# Reading a minibinder's interface with a four-helix bundle

The target is a four-helix bundle protein from the Terrabacteria group, possibly one domain of a larger protein.

Target sequence: MNEDQLKERTKQLAIKSIQVVQDLPSDSTVQVLGRQLVRSATSVGANYRAACRARSGPEMLAKLGLVVEEADESQYWLELLAEVLNDRSDDFAPLHREFNEIVAICVASRKSLHRRLSETRGERE

The site is mostly helical, with hydrophobic patches flanked by charged side chains. A 65-residue minibinder meets it with two helices and their connecting loop.

Starting binder sequence: MTLSELFEEFFAELMEAMREYREELERRGIPDFFDPREAERYLAPVSERFEERLDEFLRRQRRRQ

Predicted structure:
């Protein structure tokens, strides 16, 4: 039943990020930050899906690395938005927290995968 | 069990551990807080179990070949 909850969760996070951006003021600087957030937030889910289809351990590690990078970048855009729109920090904090969790999960998984693949690779050769 | 199924279980368990961390933060009254070092304490046991299972899976696969 839980085929891949993280795939769905990253999709929903992207959707929520898009929705927050749609409600941003029309100020040009704010809109630039919003565009950056949408790009990075949607890339998180896209790269996670690619990691799930990876053909090799090294490919999976690389795709999970991209997930981490895009999630961290998304947090940066949210931090900037919260500073610029300090009366709306409650809109950004839950998203920031979600990206934190994605980063933590993916960092842990990359660490374990890298460690075991390095060991297995040496033994196979 | 396939290698893909093993990784799916791993991610599901990491997510459950992170849910436990979230619940702890709520009990402390700081639900929006996040400390990577605290999070790792919840994730590490899951990672250790996964590494053991992956080692066993790989050993069985080699013996069958």
């Amino acid at each position: 039943m839980n085929e891949d909850q993280l795939k769905e969760r990253t999709k929903q996070l992207a959707i929520k990020s898009i929705q927050v951006v749609q409600d941003l003021p029309s100020d040009s600087t704010v809109q630039v930050l919003g565009r950056q957030l949408v790009r990075s937030a949607t890339s998180v889910g896209a790269n996670y899906r690619a990691a799930c289809r990876a053909r090799s351990g090294p490919e999976m590690l690389a795709k999970l690395g991209l997930v981490v990078e895009e999630a961290d970048e998304s947090q940066y855009w949210l931090e900037l938005l919260a500073e610029v729109l300090n009366d709306r920090s409650d809109d950004f904090a839950p998203l920031h927290r979600e990206f934190n969790e994605i980063v933590a999960i993916c960092v842990a998984s990359r660490k374990s995968l890298h460690r075991r693949l390095s060991e297995t690779r040496g033994e196979r050769e | 069990m396939t290698l893909s199924e093993l990784f799916e279980e791993f991610f599901a368990e990491l997510m459950e551990a992170m849910r436990e961390y979230r619940e702890e933060l709520e009990r402390r009254g700081i639900p929006d807080f996040f400390d990577p070092r605290e999070a790792e304490r919840y994730l590490a046991p899951v990672s250790e179990r996964f590494e053991e299972r992956l080692d066993e899976f790989l050993r069985r696969q080699r013996r069958r070949q």

The binder's first helix lays F7, F11, L14 and M15 against a surface that includes target L6, Y48, M60, L64, I105 and L113. Its loop passes target R97, and its second helix runs from target A104 toward R115 and R116.

All structures and binding effects here are computed, not measured, and may be mistaken. Each mutant is built on the running best, initially the starting design, and compared with it. Substituted positions always belong to the binder.

## P to L at position 31, E to M at 40, E to D at 51, R to L at 62

If I introduce these substitutions, does binding go down? Yes, it is predicted to drop sharply, with no reliable bound pose. Originally, binder P31 makes a backbone hydrogen bond to target R97, while binder E40 and E51 form salt bridges with target K111 and R115. No single substitution can be blamed.

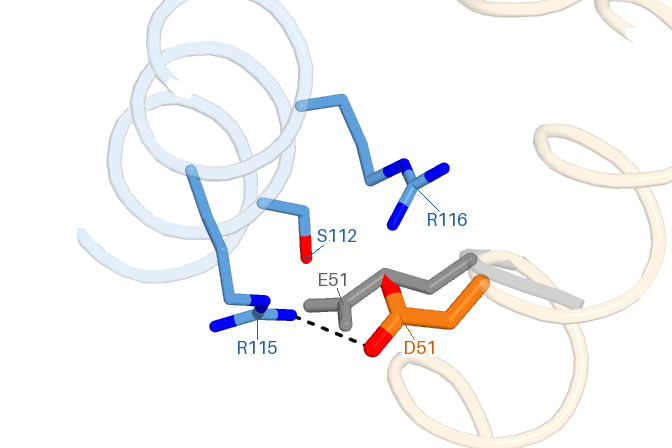
E to D at position 51, with the old side chain gray, the new one orange, and target S112, R115 and R116 blue. In every panel, a dashed line is a polar contact in that particular model; only those that persist from model to model count as bonds in the text.

## F to W at position 33, F to L at 34, L to A at 43, L to E at 54

What does this set do to affinity? It greatly lowers predicted affinity and leaves the binder's placement uncertain. Beforehand, binder F34 rests on target N100 and E101, binder L43 on target A104 and A108, and binder L54 on target R116. Shrinking two of these and charging the third may undermine packing in several places.

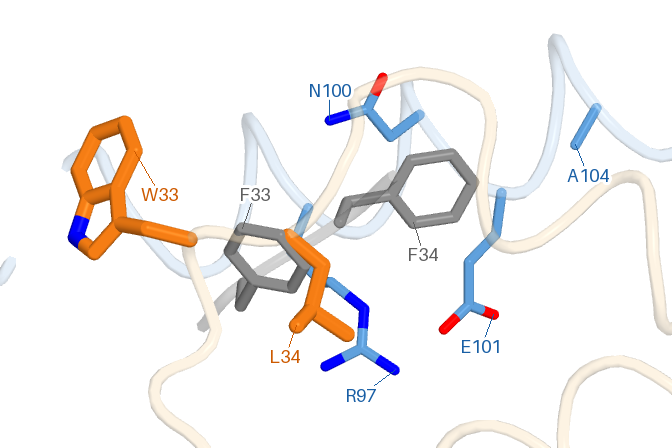
F to W at position 33 and F to L at 34, overlaid on the earlier pose, near target R97, N100 and E101.

## L to V at position 14

Is this mutant affinity-enhancing, affinity-reducing or neutral? Strongly affinity-reducing in the prediction, with no convincing complex. Binder L14 meets target I105 in a hydrophobic pairing. Valine is shorter and less suited to helices, so it may fail to reach or unsettle its own helix.

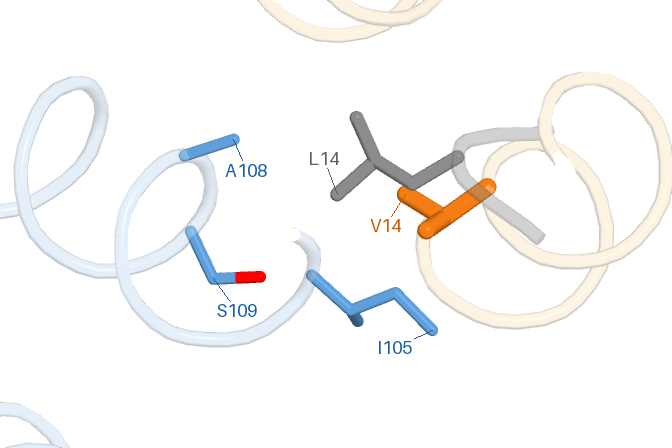
L to V at position 14, beside target I105, A108 and S109.

## F to W at position 10, D to E at 32, L to F at 43, E to Q at 51

Would this mutant lose grip on the target? Yes, its modelled grip loosens greatly, and no dependable pose emerges. Binder F10 and L43 originally face small residues, target S109, S112, A104 and A108. Larger side chains could crowd them, though the substitutions' effects cannot be separated.

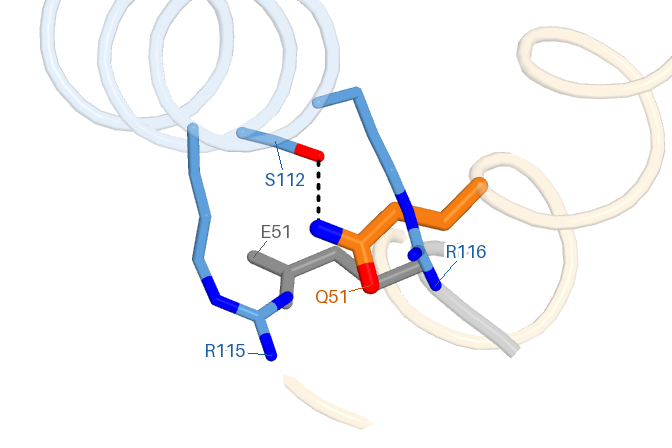
E to Q at position 51, beside target S112, R115 and R116.

## L to V at position 43

Keep or toss, binding-wise? Toss; predicted binding worsens. Valine retains leucine's contact with target A108 but loses target A104, suggesting that reach matters. Nearby contacts shift too: binder R22 loses its salt bridge to target E98, while binder D32 gains one to target R97.

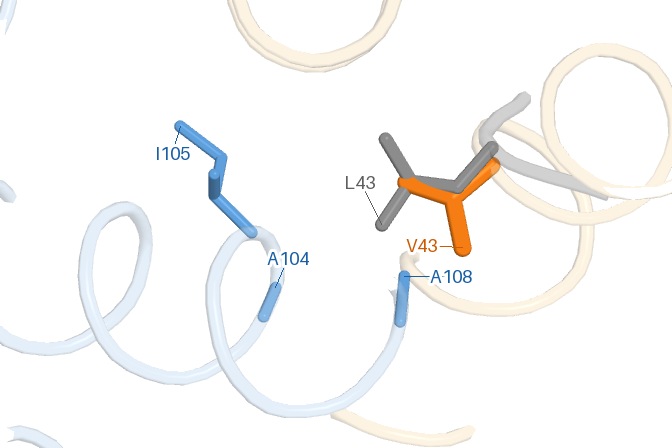
L to V at position 43, facing target A104, I105 and A108.

## E to K at position 51

Which way does affinity move with this charge reversal? Nowhere much; predicted affinity stays put. Glutamate's hydrogen bond to target S112 and salt bridge to target R115 disappear. Lysine still lies against the serine, though it brings positive charge near the arginine. The salt bridge appears dispensable here.

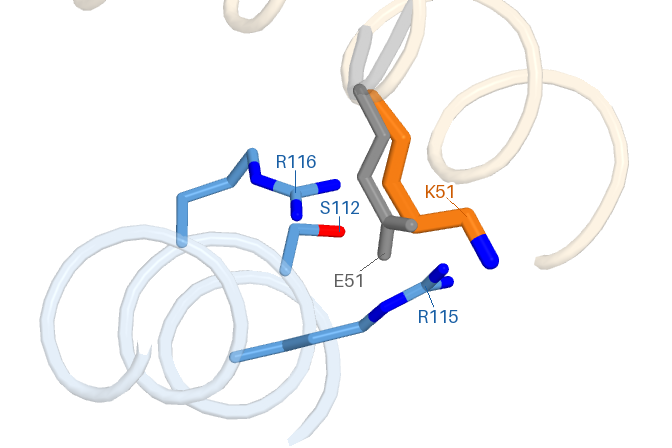
E to K at position 51, near target S112, R115 and R116.

## D to L at position 32

If I put leucine in the loop here, does binding go down? Yes, predicted binding drops. Aspartate only grazes target R97, whereas leucine settles against it, and binder P31 loses its backbone hydrogen bond to that arginine. A polar side chain may suit this charged neighborhood better.

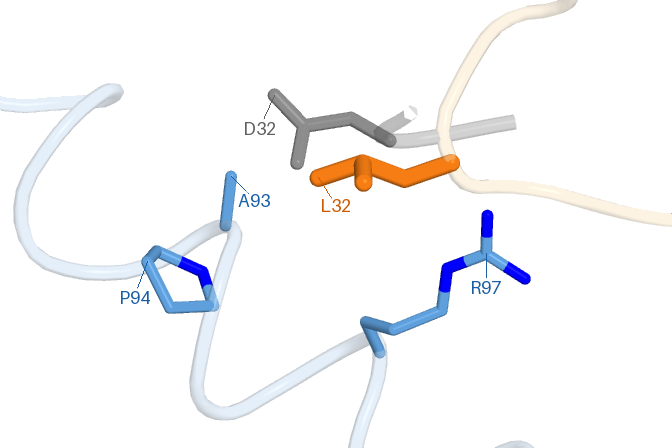
D to L at position 32, near target A93, P94 and R97.

## L to W at position 43

What does tryptophan here do to affinity? It lowers computed affinity steeply, leaving no trustworthy pose. Its double ring is probably too large for the space leucine fills against target A104 and A108. Together with the valine result, this suggests a narrow size preference.

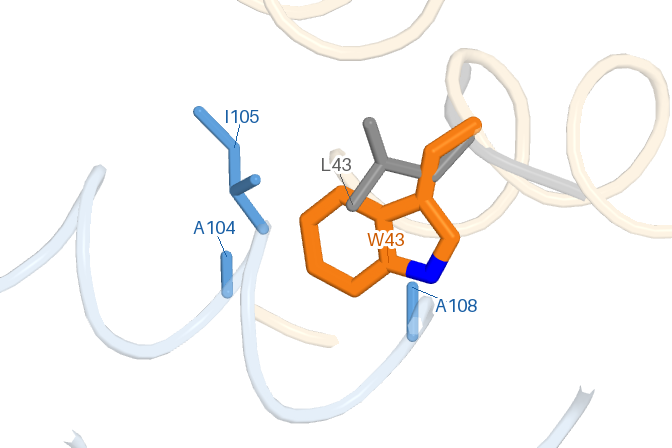
L to W at position 43, overlaid on the earlier pose, with target A104, I105 and A108.

## M to L at position 15

Does this mutant count as affinity-enhancing, affinity-reducing or neutral? Affinity-enhancing, by prediction, and it becomes the running best. Both side chains touch target Q5, L6 and I105, so the contacts do not explain the gain. Leucine, being less flexible, may fill the same space at a lower cost in lost motion.

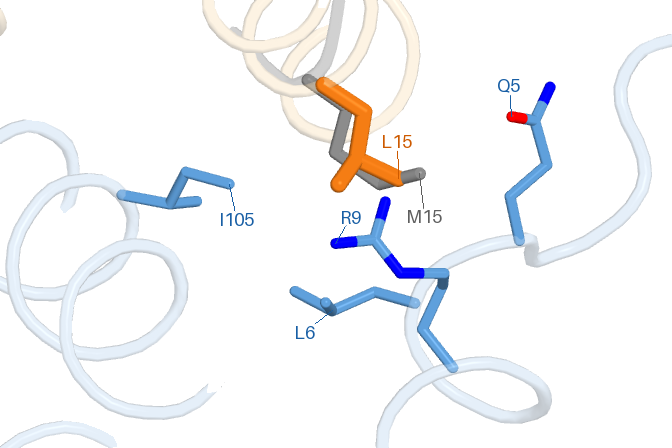
M to L at position 15, among target Q5, L6, R9 and I105.

## F to M at position 7

Would giving up this ring cost the binder its grip? No, its predicted grip tightens, and M7 is carried forward with L15. Methionine keeps phenylalanine's partners, target M60 and L113, and may mould to them more easily. Elsewhere, binder L15 gains contact with target R9, and binder L58 with target R116.

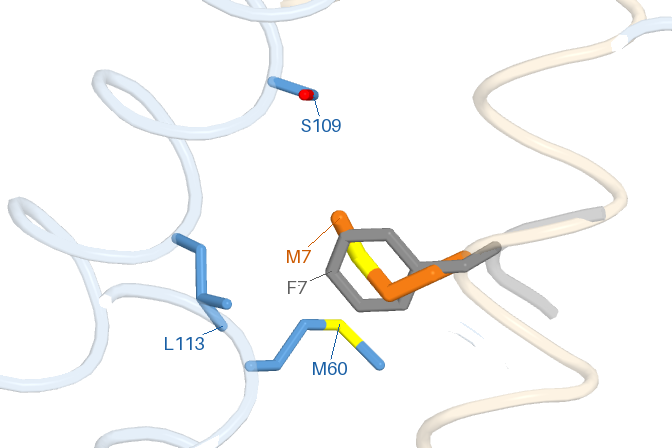
F to M at position 7, with target M60, S109 and L113.

## E to P at position 8, F to M at 34, L to M at 54, D to H at 55

Is this set one to keep or toss? Toss; modelled binding is much worse. Position 34 loses target E101, position 54 loses target S112 and L113, and position 55 gives up its salt bridge to target R116. Proline may also distort the binder's first helix. Any of these could contribute.

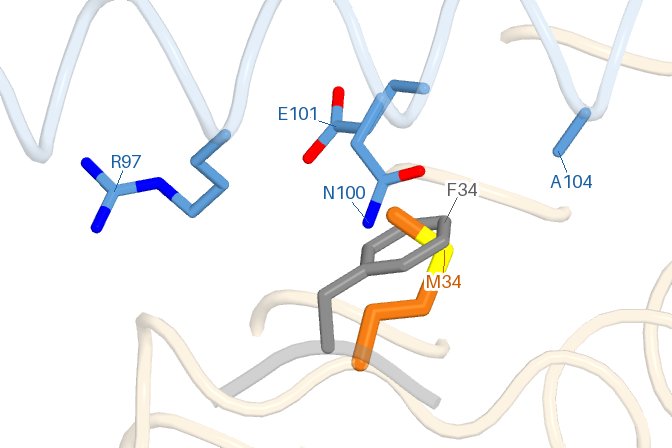
F to M at position 34, near target R97, N100 and E101.

## L to N at position 58

Which direction does affinity take with asparagine here? Downward, in the prediction. Leucine lies against target R116 and L117, while asparagine only brushes target T120. A small polar group probably suits that surface less well. Binder S4 also loses its hydrogen bonds to the backbone of target C52 and A54.

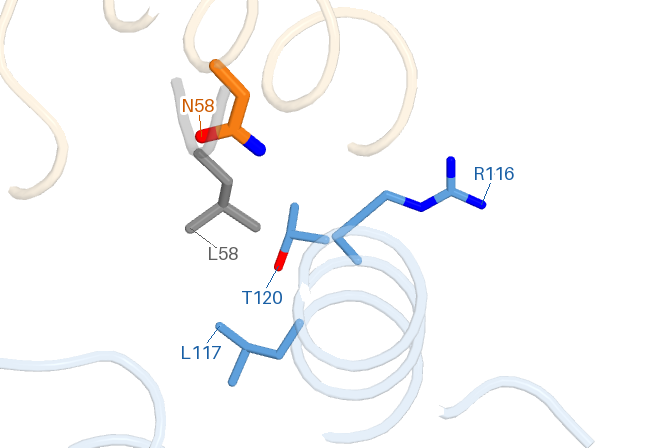
L to N at position 58, beside target R116, L117 and T120.

## F to L at position 10, R to Q at 22, L to N at 43, S to P at 47

If I make these substitutions together, does binding fall? Yes, predicted binding falls a long way, and the binder cannot be placed reliably. Glutamine cannot replace binder R22's salt bridges to target E98 and E101. Position 43 also turns polar opposite target A104, and proline enters the binder's second helix, so several causes are plausible.

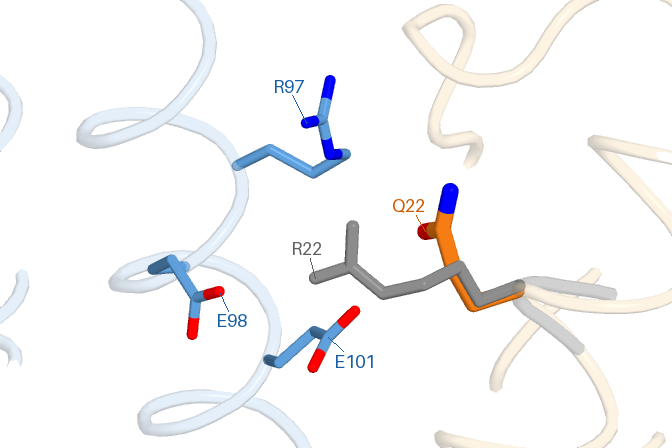
R to Q at position 22, overlaid on the earlier pose, with target R97, E98 and E101.

## P to W at position 31

What does this loop substitution do to affinity? It lowers predicted affinity by a large margin. In the running best, proline hardly meets target R97. Tryptophan gains a backbone hydrogen bond there, while binder E51 loses a salt bridge to target R116. These contacts explain little; perhaps proline's rigidity helps shape the loop.

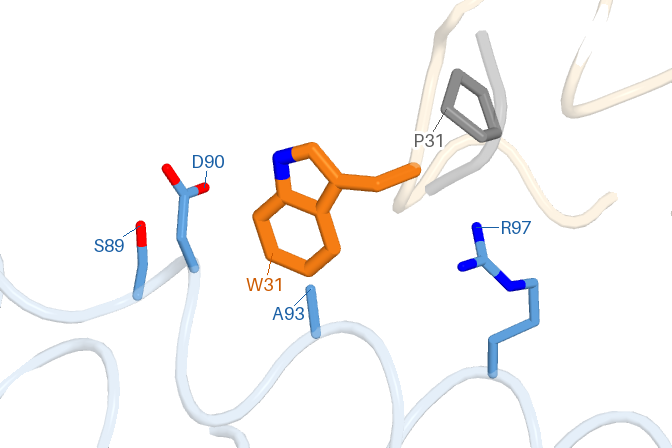
P to W at position 31, with the old binder overlaid on the new pose, near target S89, D90, A93 and R97.

## L to Y at position 15

Is tyrosine here affinity-enhancing, affinity-reducing or neutral? About neutral, as computed, so leucine stays. Tyrosine keeps contact with target Q5, R9 and I105, although both it and binder F11 lose target L6. This spot seems to accept a ring without rewarding it.

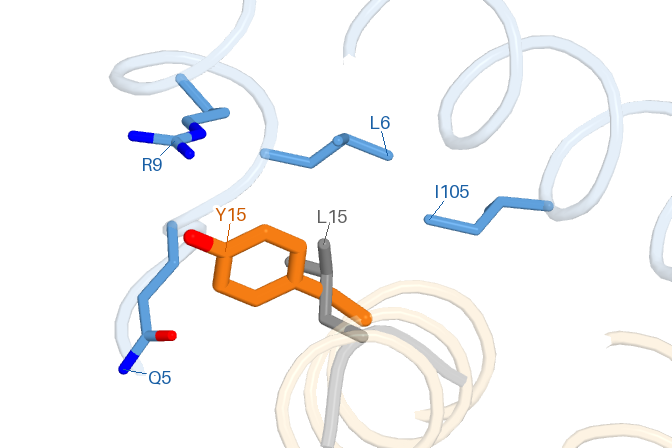
L to Y at position 15, among target Q5, L6, R9 and I105.

## F to R at position 10, L to I at 15, E to K at 51, D to E at 55

If this mutant were made, would its grip loosen? Yes, it is expected to loosen severely, with no credible bound arrangement. Binder F10 had covered target S109 and S112, and binder E51 had paired with target R115 and R116. Making both positions positive could repel those arginines, although lysine alone is tolerated in the starting design and the other substitutions may matter.

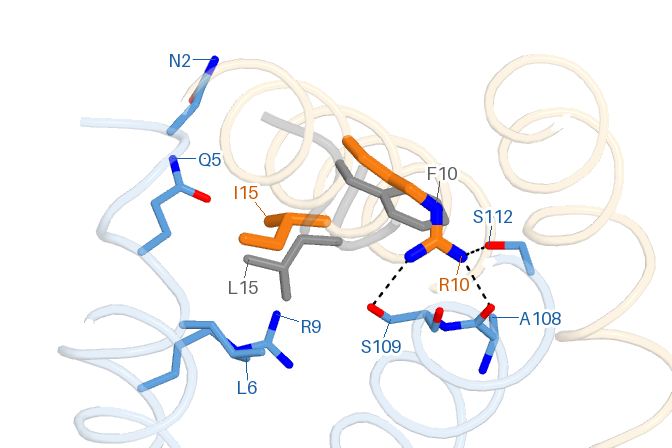
L to I at position 15 and F to R at 10, with target Q5, L6, R9, S109 and S112.

## E to Y at position 51

For binding, keep or toss? Toss; predicted binding worsens greatly. Tyrosine gains a hydrogen bond to target E119 but loses target S112 and the salt bridges to target R115 and R116. Binder M7 and L54 also part from target L113. Since lysine is tolerated earlier, disturbed packing is a likelier cause than lost charge.

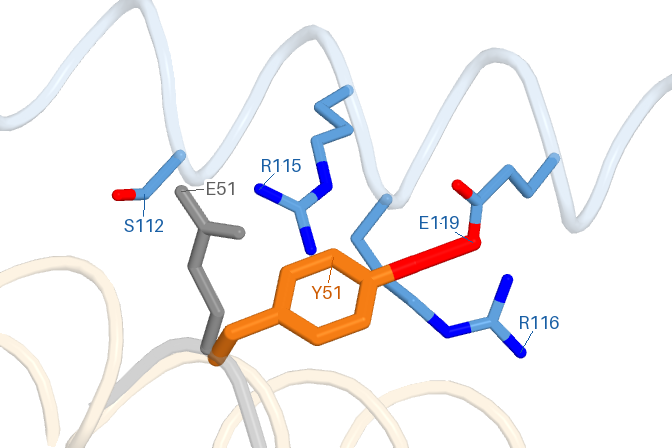
E to Y at position 51, near target S112, R115, R116 and E119.

## S to Q at position 4, D to N at 32, S to V at 47, L to D at 58

Where does affinity go with this combination? Downward, as modelled. Binder N32 gains contact with target A93 and P94, but position 4 loses its hydrogen bonds to the target backbone. Position 58 trades hydrophobic packing for a salt bridge to target R116, while binder E51 loses its own. The losses apparently outweigh the gains.

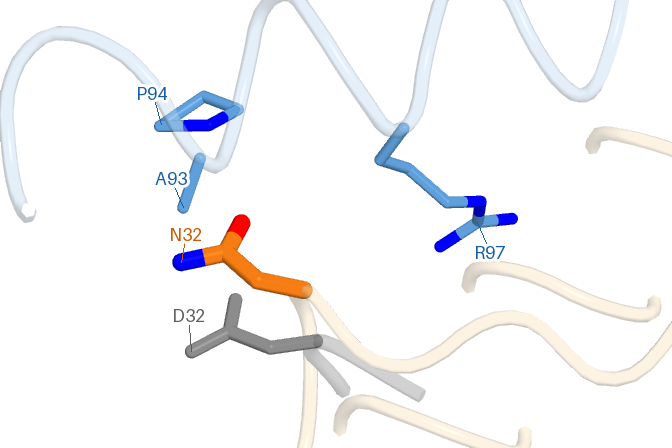
D to N at position 32, beside target A93, P94 and R97.

## R to N at position 19, D to N at 32, F to V at 33, L to Y at 54

If I introduce this set, does binding go down? No, predicted binding goes up, and this mutant becomes the running best. Position 19, previously without a steady partner, hydrogen-bonds to target R9, and binder N32 again meets target A93 and P94. Binder V33 makes no lasting contact, Y54 keeps only target R116, and binder L58 leaves target R116 and L117. The asparagines' new contacts may outweigh these losses, but no substitution is isolated.

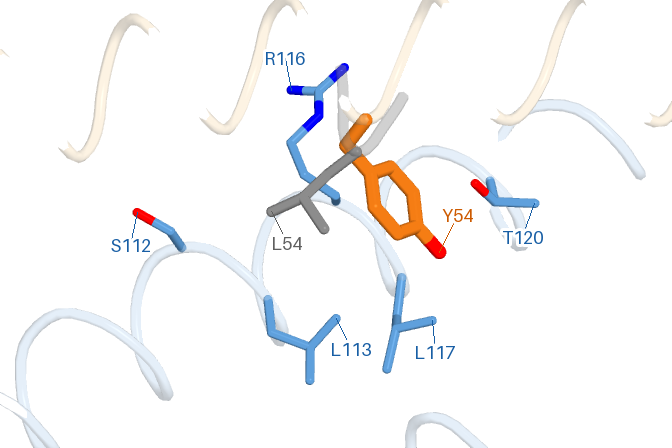
L to Y at position 54, near target S112, L113 and R116.

## The resulting design

The overall best carries F to M at position 7, M to L at 15, R to N at 19, D to N at 32, F to V at 33 and L to Y at 54. It is predicted to bind far better than the starting design, with a confidently modelled interface.

Final binder sequence: MTLSELMEEFFAELLEAMNEYREELERRGIPNVFDPREAERYLAPVSERFEERYDEFLRRQRRRQ

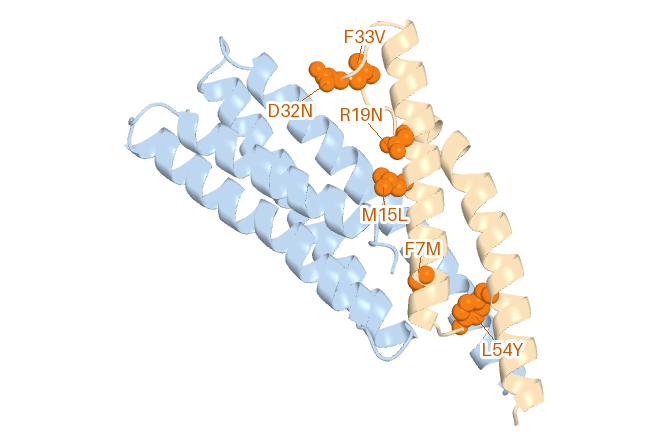
The whole final complex, with the target pale blue, the binder pale orange and side chains that differ from the start as orange spheres.

## What this target wants from a binder

The predictions favor a hydrophobic face on the binder's first helix: methionine at 7 against target M60 and L113, and leucines at 14 and 15 around target I105. Binder F10 and F11 complete that face, though neither is tested alone. On the second helix, position 43 favors leucine over smaller valine or larger tryptophan, and position 58 favors leucine over asparagine.

Around this core, the best model pairs binder N19 with target R9, binder R22 with target E101, and binder E51 and D55 with target R116. Position 51 accepts a long, flexible side chain of either charge. In the loop, the predictions favor proline at 31 and, more tentatively, a small polar residue at 32.

They argue against valine at 14, bulky rings at 31, 43 or 51, and leucine at 32. Prolines within the helices also look risky, although they appear only alongside other substitutions.